Our starting design is a nanobody of 120 residues, and its target is a YbhB/YbcL family Raf kinase inhibitor-like protein from the Terrabacteria group. Structures and binding outcomes alike are computed here, not measured in the lab.

The target: MRTRLLAFRWSLTYLALAVVAGSLGCATAGTSPTVPLAAVRIQLTSPAFTTSGTLPTEYTCDGPDRSPPLSWSEPPPGTAAFVLLVEDPDAPGGIFTHWLLYDLPAATRSLPPAVPPDETLQSGARQGRNDFGTVGYRGPCPPPGRPHRYVFRLYALDRPTGLPPGAQRNEILRALEGHILAIGELVGTYGREPVR

The starting binder: DVQLVESGGGLVQPGGSLRLSCAASGDISSFVYIGWYRQAPGKQRELVATIIGPDFIDYADSVKGRFTISRDNAKNTVYLQMNSLRPEDTAVYYCNALRKRPGGKGTEYWGQGTLVTVSS

The predicted pose of the binder on its target:
């Protein structure tokens, strides 16, 4: 494999972060996985919007809240599963989770629009609870005013997470640690008109 | 359809407290979000605090630590406890909610507003 992941050095960093996280309770409860700069990239795209482009209302709370269609390039050899997270980092209350979709089969290269909000999909993939308190995708719904970014992040893993349906963000992030082979990212934006 | 009625506004001295109430004509546990915006004269309406889904709460940075949003689902009422009030908190405060049917377009609702004046 041409791209050697720095996962071994990453493991040392992970161990230090885990110790710190364990000492502070809920304010520091989670650590995010760190991906080395040399990590393999996947091209993650949508026919519905370009990166930094505006999400069509069909995929937002101003429409039917359908998940957008996605497709991606060939992952590295050894990919056993994918995880897709969709998050709003611009929410004042912290990172807001819109979609937790995990353990997509290794052969997966695309998602259709309107993925059903089932805990387990026909492919065997599973969905977690978003911060609206529902399973599956819920679209952008920022307060009227400044647009927010919506980050679609795809992880290629060397093994499935193995988590049951309905997993929470922290459980998924912990399951990613040490298993990420590649990452793809697609960023959309959405804003809602101010009230006059 | 849904009606939102605010109450509890008034005149208060700096450092004082007020509690706003928003009575909804529907089951507030089913709303996508419900909360409070404010509009000072000549300014755009801005988020103050909102409850999204079961327990995600957004506060504007300017009010965090001073204001607390809460709800009583049995009374279909949302509250904004405002402590340590400052003159810059002077505004009309609006209750706001979004209701959305599965697969349908969301409908946003606004109350009439209640005036809060913070002045010595």
């Amino acid at each position: 494999m041409r791209t050697r992941l720095l996962a071994f050095r990453w493991s040392l960093t992970y161990l230090a972060l885990a110790v710190v996280a364990g000492s502070l309770g809920c304010a520091t409860a989670g650590t995010s996985p760190t991906v080395p700069l040399a990590a393999v990239r996947i091209q993650l795209t949508s026919p519905a919007f370009t990166t930094s482009g505006t999400l069509p209302t069909e995929y937002t709370c101003d429409g039917p809240d359908r998940s957008p269609p996605l497709s991606w390039s060939e992952p590295p050899p050894g990919t056993a599963a994918f995880v897709l997270l969709v998050e709003d980092p611009d929410a004042p209350g912290g990172i807001f989770t819109h979609w937790l979709l995990y353990d997509l089969p290794a052969a997966t290269r695309s998602l259709p629009p309107a993925v059903p909000p089932d805990e387990t999909l026909q492919s065997g993939a599973r969905q977690g609870r978003n911060d609206f308190g529902t399973v599956g995708y819920r679209g952008p719904c920022p307060p009227p005013g400044r647009p927010h970014r919506y980050v679609f992040r795809l992880y290629a893993l060397d093994r499935p997470t193995g988590l049951p349906p309905g997993a929470q963000r922290n459980e998924i992030l912990r399951a990613l640690e040490g298993h990420i082979l590649a990452i793809g990212e697609l960023v959309g934006t959405y804003g809602r008109e101010p009230v006059r | 359809d849904v009606q939102l009625v605010e109450s509890g506004g008034g005149l208060v001295q700096p450092g004082g407290s007020l509690r706003l109430s928003c009575a909804a004509s529907g089951d507030i546990s089913s709303f996508v979000y419900i909360g409070w915006y404010r509009q000072a004269p000549g300014k755009q309406r801005e988020l103050v605090a909102t409850i999204i889904g079961p327990d995600f709460i957004d506060y504007a940075d300017s009010v965090k630590g001073r204001f607390t949003i809460s709800r009583d689902n049995a009374k279909n009422t949302v509250y904004l406890q405002m402590n340590s009030l400052r003159p810059e908190d002077t505004a009309v405060y609006y209750c706001n909610a979004l209701r959305k049917r599965p697969g349908g377009k969301g409908t946003e609702y606004w109350g009439q507003g209640t005036l809060v004046t913070v002045s010595s």

Numbering runs sequentially along each chain, and target residues are always identified as such.

The nanobody sits mostly on target loops. V32 in CDR1, with I52, P54 and F56 in CDR2, covers a patch around target F96 and F132, while D58 meets target P92 and G93. Y33 rests on target C141 and hydrogen-bonds to target R192. In CDR3, L98 packs against target C61, K100 forms a salt bridge with target D65, and E108 forms another with target R192. From the framework, Y37, L47 and W110 touch target P144, P143 and V195, respectively. This design is our first incumbent, the best so far, on which each mutant is built and against which it is judged.

## Position 58

Can you tell me whether predicted binding gets worse or better with D to E at position 58? Worse, most likely. D58 lies against target P92 and hydrogen-bonds to the backbone of target G93, whereas the mutant cannot be placed with confidence. Glutamate keeps the charge but adds a methylene, which suggests that reach matters here. We keep D58.

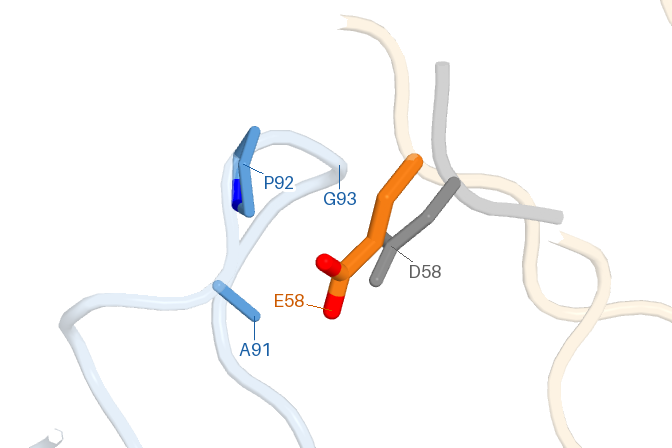
D to E at position 58, with the old side chain gray, the new one orange, and target A91, P92 and G93 blue. Dashes in these pictures mark polar contacts in a single prediction; only those that persist from model to model count as bonds in the text.

## Positions 57, 59 and 98

Do I to V at position 57, Y to R at position 59 and L to I at position 98 reduce predicted affinity? Yes, it seems to drop sharply. I57 and Y59 only graze target G93 and P92, while L98 packs against target C61. No reliable pose emerges, so we cannot separate the new charge from the changes in shape. The incumbent stays.

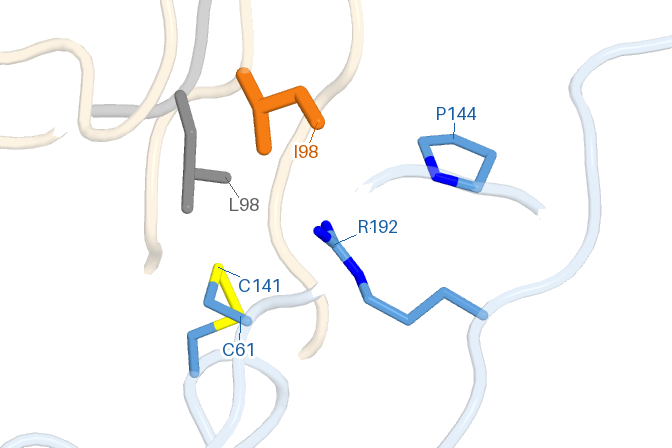
L to I at position 98, with target C61, C141, P144 and R192.

## Positions 56 and 59

Do F to M at position 56 and Y to L at position 59 weaken or strengthen modelled binding? They weaken it greatly, leaving the pose uncertain, and neither is kept. F56 lays its ring against target G93, F96 and D131. Flexible methionine may replace that flat surface poorly, though position 59 loses a ring too.

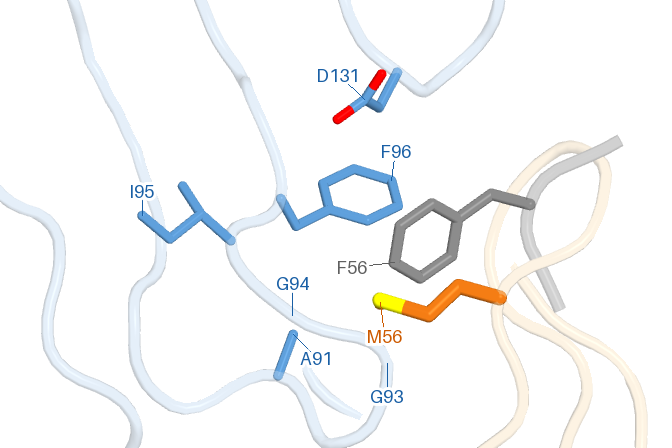
F to M at position 56, with target G93, F96 and D131.

## Position 56

Is the mutant with F to W at position 56 a stronger binder? Yes, it is predicted to be far stronger. Tryptophan keeps the contacts with target G93, F96 and D131 and adds target G94. Elsewhere, K64 gains a hydrogen bond to the backbone of target P92. Glycines leave their backbone exposed, plausibly offering a good bed for the broad indole ring. This mutant becomes the incumbent.

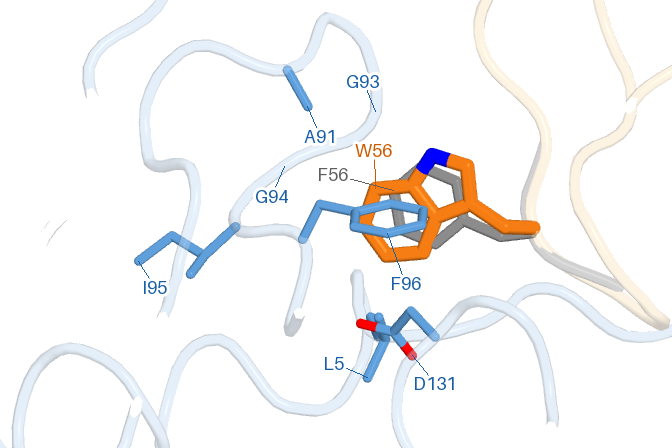
F to W at position 56, with target G93, G94, F96 and D131.

## Positions 56 and 104

Is there any binding benefit from W to V at position 56 with G to N at position 104? None; the pair is a large predicted liability, with no dependable pose. Valine is probably too small to cover target G93, G94, F96 and D131 as W56 does. G104 only brushes target G63 and P64, but its substitution may contribute. The incumbent stands.

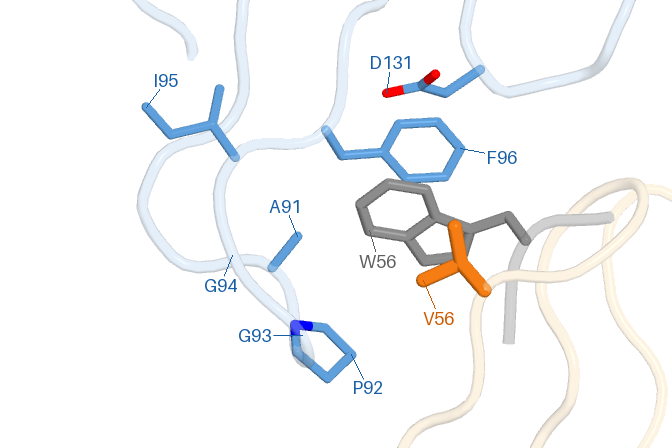
W to V at position 56, with target G93, G94, F96 and D131.

## Positions 32, 56 and 100

How does predicted affinity change with V to T at position 32, W to F at position 56 and K to R at position 100? It falls steeply, and we keep none of them. Threonine brings a hydroxyl to where V32 meets target F132, phenylalanine undoes the earlier gain, and arginine reshapes the charge that pairs with target D65. Without a trustworthy pose, their separate roles remain unclear.

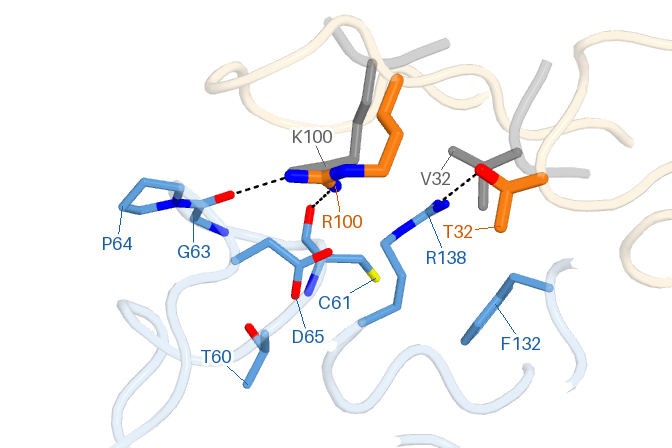
K to R at position 100 and V to T at position 32, with target C61, G63, D65 and F132.

## Positions 52, 55 and 59

Is predicted binding worse or better with I to P at position 52, D to N at position 55 and Y to F at position 59? Much worse, most likely. I52 packs against target F96 and F132, while D55 and Y59 have little contact to lose. Proline may distort CDR2, but the mutant's placement is too uncertain to tell. The incumbent remains.

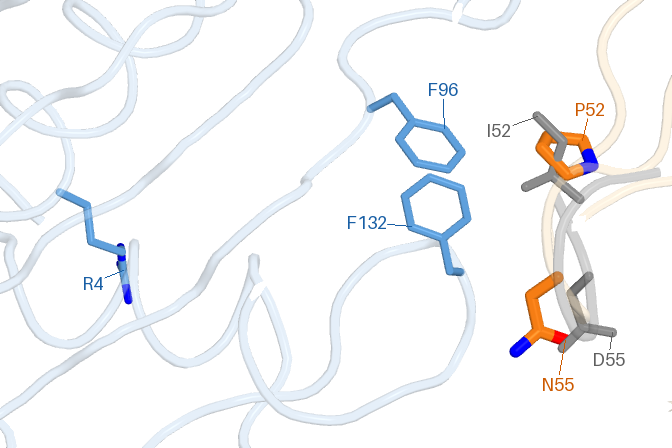
I to P at position 52 and D to N at position 55, with target R4, F96 and F132.

## Positions 53 and 59

Do G to N at position 53 and Y to F at position 59 lower computed affinity? Yes, it appears to fall a long way, so both are dropped. G53 and Y59 merely skim target F132 and P92, yet the mutant finds no convincing pose. Such light contacts do not explain the loss.

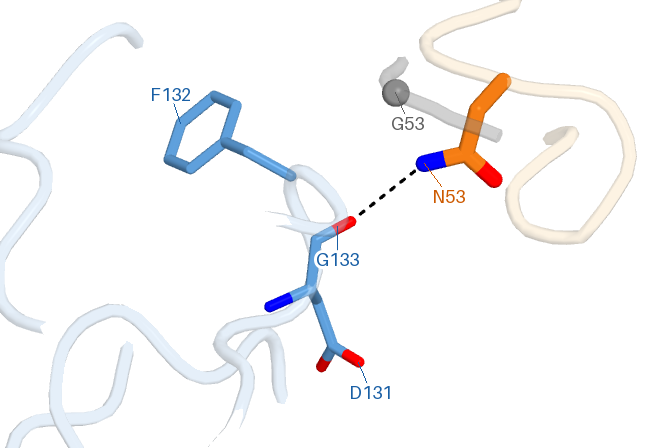
G to N at position 53, with target D131, F132 and G133.

## Positions 55, 57 and 106

Do D to L at position 55, I to T at position 57 and G to N at position 106 weaken or strengthen predicted binding? They weaken it severely. D55 has no stable partner, and I57 and G106 lightly touch target G93 and C61. The mutant cannot be positioned reliably, perhaps because its loops change shape. We stay with the incumbent.

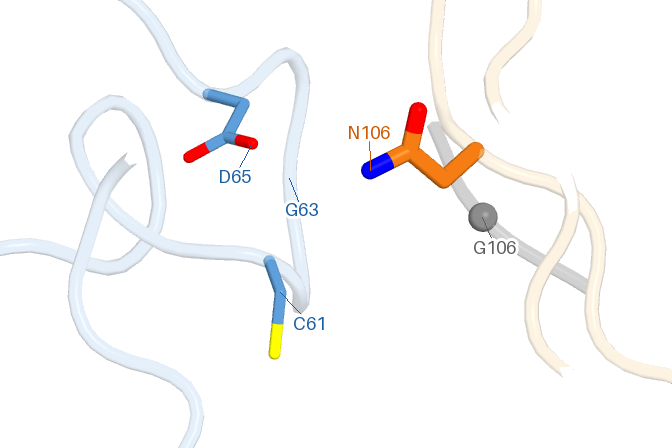
G to N at position 106, with target C61, G63 and D65.

## Positions 98, 99 and 108

Do L to F at position 98, R to K at position 99 and E to M at position 108 make a stronger binder? Yes, stronger in the prediction. F98 keeps leucine's contact with target C61 and also reaches target C141. Position 108 trades its salt bridge with target R192 for packing against target P144, and K100 gains a hydrogen bond to the backbone of target C61. Position 99 has no lasting contact either way. Added nonpolar packing may explain the gain, though no substitution can take sole credit. All three carry forward.

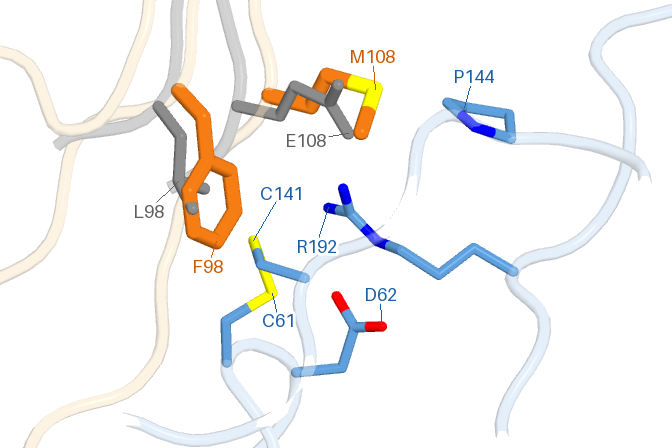
L to F at position 98 and E to M at position 108, with target C61, C141, P144 and R192.

## Positions 52 and 104

Any binding benefit from I to V at position 52 with G to T at position 104? Yes, a predicted benefit, and both join the incumbent. Valine meets target F96 and F132 just as isoleucine does, and threonine, like glycine, only grazes target G63 and P64. The unchanged contacts leave the gain unexplained.

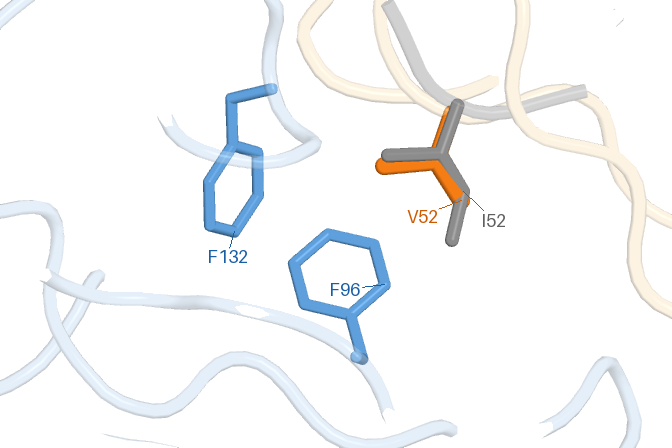
I to V at position 52, with target F96 and F132.

## Position 106

What happens to predicted affinity with G to M at position 106? It falls sharply. Neither residue holds a steady target contact, but K100 loses both its salt bridge with target D65 and its hydrogen bond to the backbone of target C61. Glycine probably permits a loop shape that aims K100 at its partners, so a residue can matter without gripping the target itself. G106 stays.

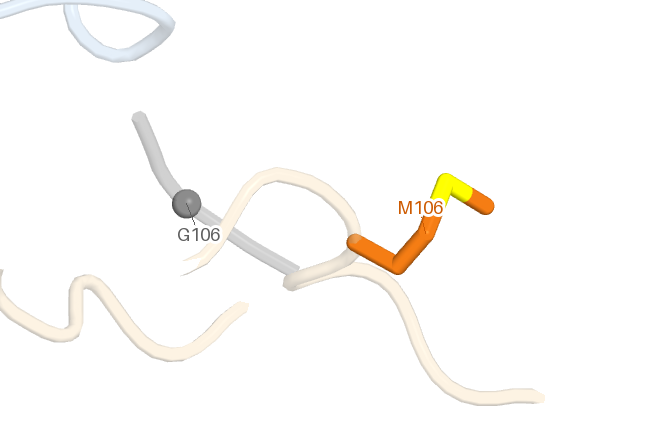
G to M at position 106, with the old binder laid onto the new pose and no target residue near enough to draw.

## Positions 56 and 98

Can you say whether modelled binding gets worse or better with W to F at position 56 and F to M at position 98? Far worse, most likely. The smaller ring at position 56 loses target G94 and picks up target A91, while M98 still touches target C61 and C141. Contacts even appear elsewhere, from P54 to target F132 and from K100 and G106 to target C61. Broad aromatic surfaces may be worth more than these additions. The incumbent holds.

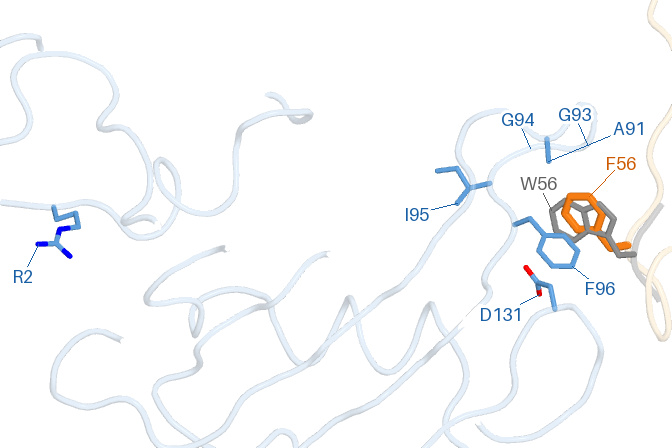
W to F at position 56, with target A91, G93, G94, I95, F96 and D131.

## Positions 53, 54 and 98

Do G to R at position 53, P to V at position 54 and F to P at position 98 reduce expected affinity? Yes, it seems to decrease greatly, and no credible pose remains. G53 and P54 sit by target F132 and G133, and F98 spans target C61 and C141. Each substitution alters backbone freedom, so any could disturb the fit. None is kept.

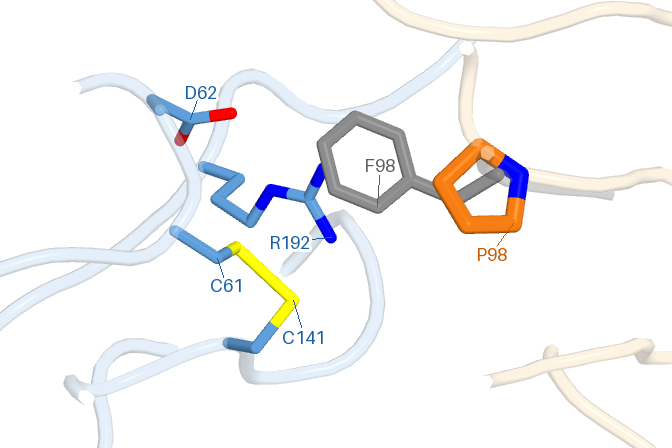
F to P at position 98, with the mutant laid onto the earlier design's pose beside target C61, D62, C141 and R192.

## Position 104

Does T to K at position 104 weaken or strengthen predicted binding? Neither; it is about steady. Both side chains just brush target G63 and P64, which suggests a tolerant edge of the interface. K100 gains packing against target C61 without evident benefit, and the incumbent keeps T104.

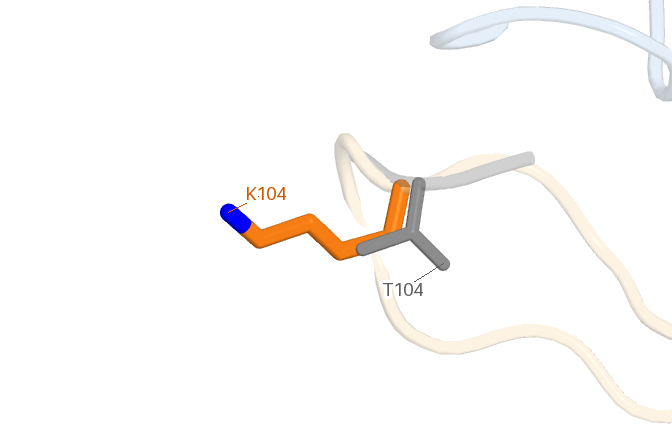
T to K at position 104, with no target residue near enough to draw.

## Positions 52, 104 and 108

Is the mutant with V to L at position 52, T to G at position 104 and M to E at position 108 a stronger binder? No, it is predicted to be far weaker. L52 keeps target F96 but loses target F132, and G104 slips away from target P64. E108 still touches target P144 and restores the salt bridge with target R192, while Y33 and Y37 add contacts around target P143 and P144. Leucine's different branching may spoil the fit, but it is not tested alone. The incumbent stays.

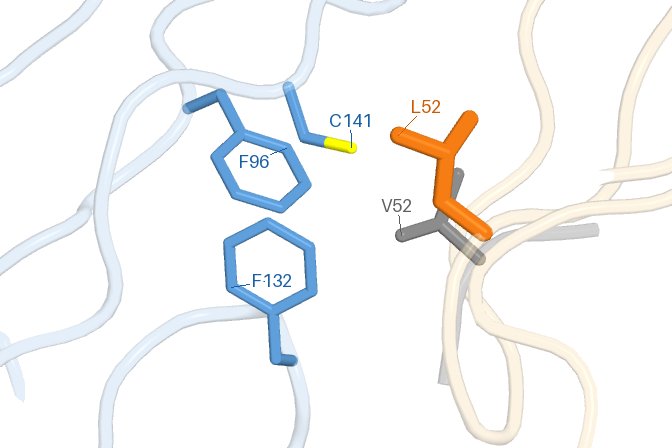
V to L at position 52, with target F96, F132 and C141.

## Positions 33 and 54

Does any binding benefit come from Y to F at position 33 with P to L at position 54? None; they are a heavy predicted liability and are set aside. Phenylalanine lacks the hydroxyl that lets Y33 hydrogen-bond to target R192, and leucine replaces a rigid proline resting on target G133. Either could explain why no clear pose emerges.

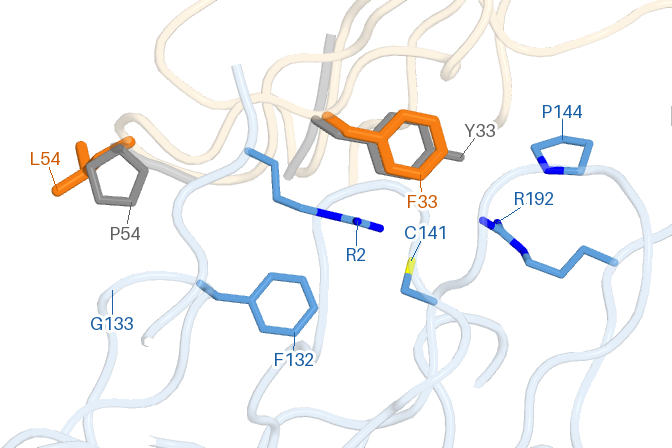
Y to F at position 33 and P to L at position 54, with target F132, G133, C141 and R192.

## Positions 56, 57 and 98

How would you describe predicted affinity after W to Y at position 56, I to M at position 57 and F to V at position 98? It falls far, and the pose becomes uncertain. I57 hardly reaches target G93, but W56 covers target G93 through F96, and F98 meets target C61 and C141. Shrinking both aromatic side chains plausibly costs packing. The incumbent is unchanged.

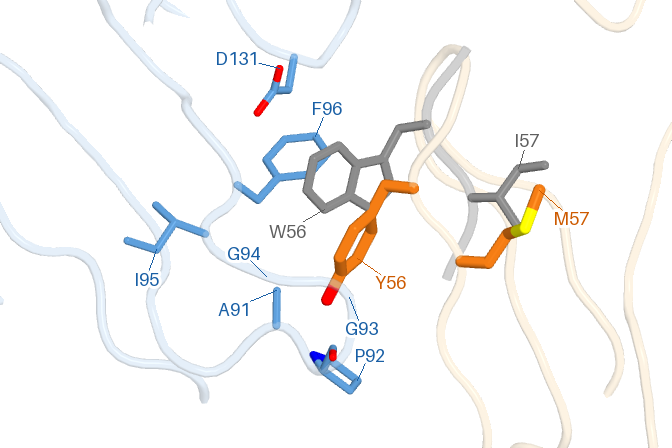
W to Y at position 56 and I to M at position 57, with target G93, G94, I95, F96 and D131.

## What the target wants

The best design overall is predicted to bind far better than the start, with a confidently modelled interface. It carries I to V at position 52, F to W at position 56, L to F at position 98, R to K at position 99, G to T at position 104 and E to M at position 108.

Its sequence: DVQLVESGGGLVQPGGSLRLSCAASGDISSFVYIGWYRQAPGKQRELVATIVGPDWIDYADSVKGRFTISRDNAKNTVYLQMNSLRPEDTAVYYCNAFKKRPGTKGTMYWGQGTLVTVSS

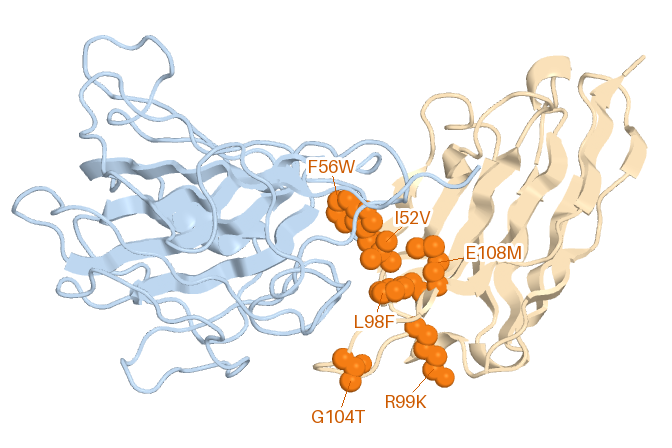
The whole final complex, with the target pale blue, the binder pale orange and the side chains that differ from the start as orange spheres.

So what do the predictions favor? Most clearly, they favor tryptophan at position 56, spread across target G93 through F96 and D131. Beside it, they prefer the short aspartate at position 58 to glutamate. In CDR3 they favor glycine at position 106, apparently to keep the positive K100 paired with target D65, while position 104 accepts threonine or lysine.

The rest comes from combined substitutions and is less certain. The favored design has compact, nonpolar V52 against target F96 and F132, aromatic F98 across target C61 and C141, and nonpolar M108 on target P144. It also retains Y33 and its hydrogen bond to target R192, although the salt bridge from position 108 to that arginine appears dispensable.

The predictions argue against shrinking the rings at positions 56 and 98, lengthening the acid at position 58, or adding bulk at position 106. They also suggest caution with G53, P54 and Y59, and with new prolines, since every mutant involving such a change is modelled as a much weaker binder.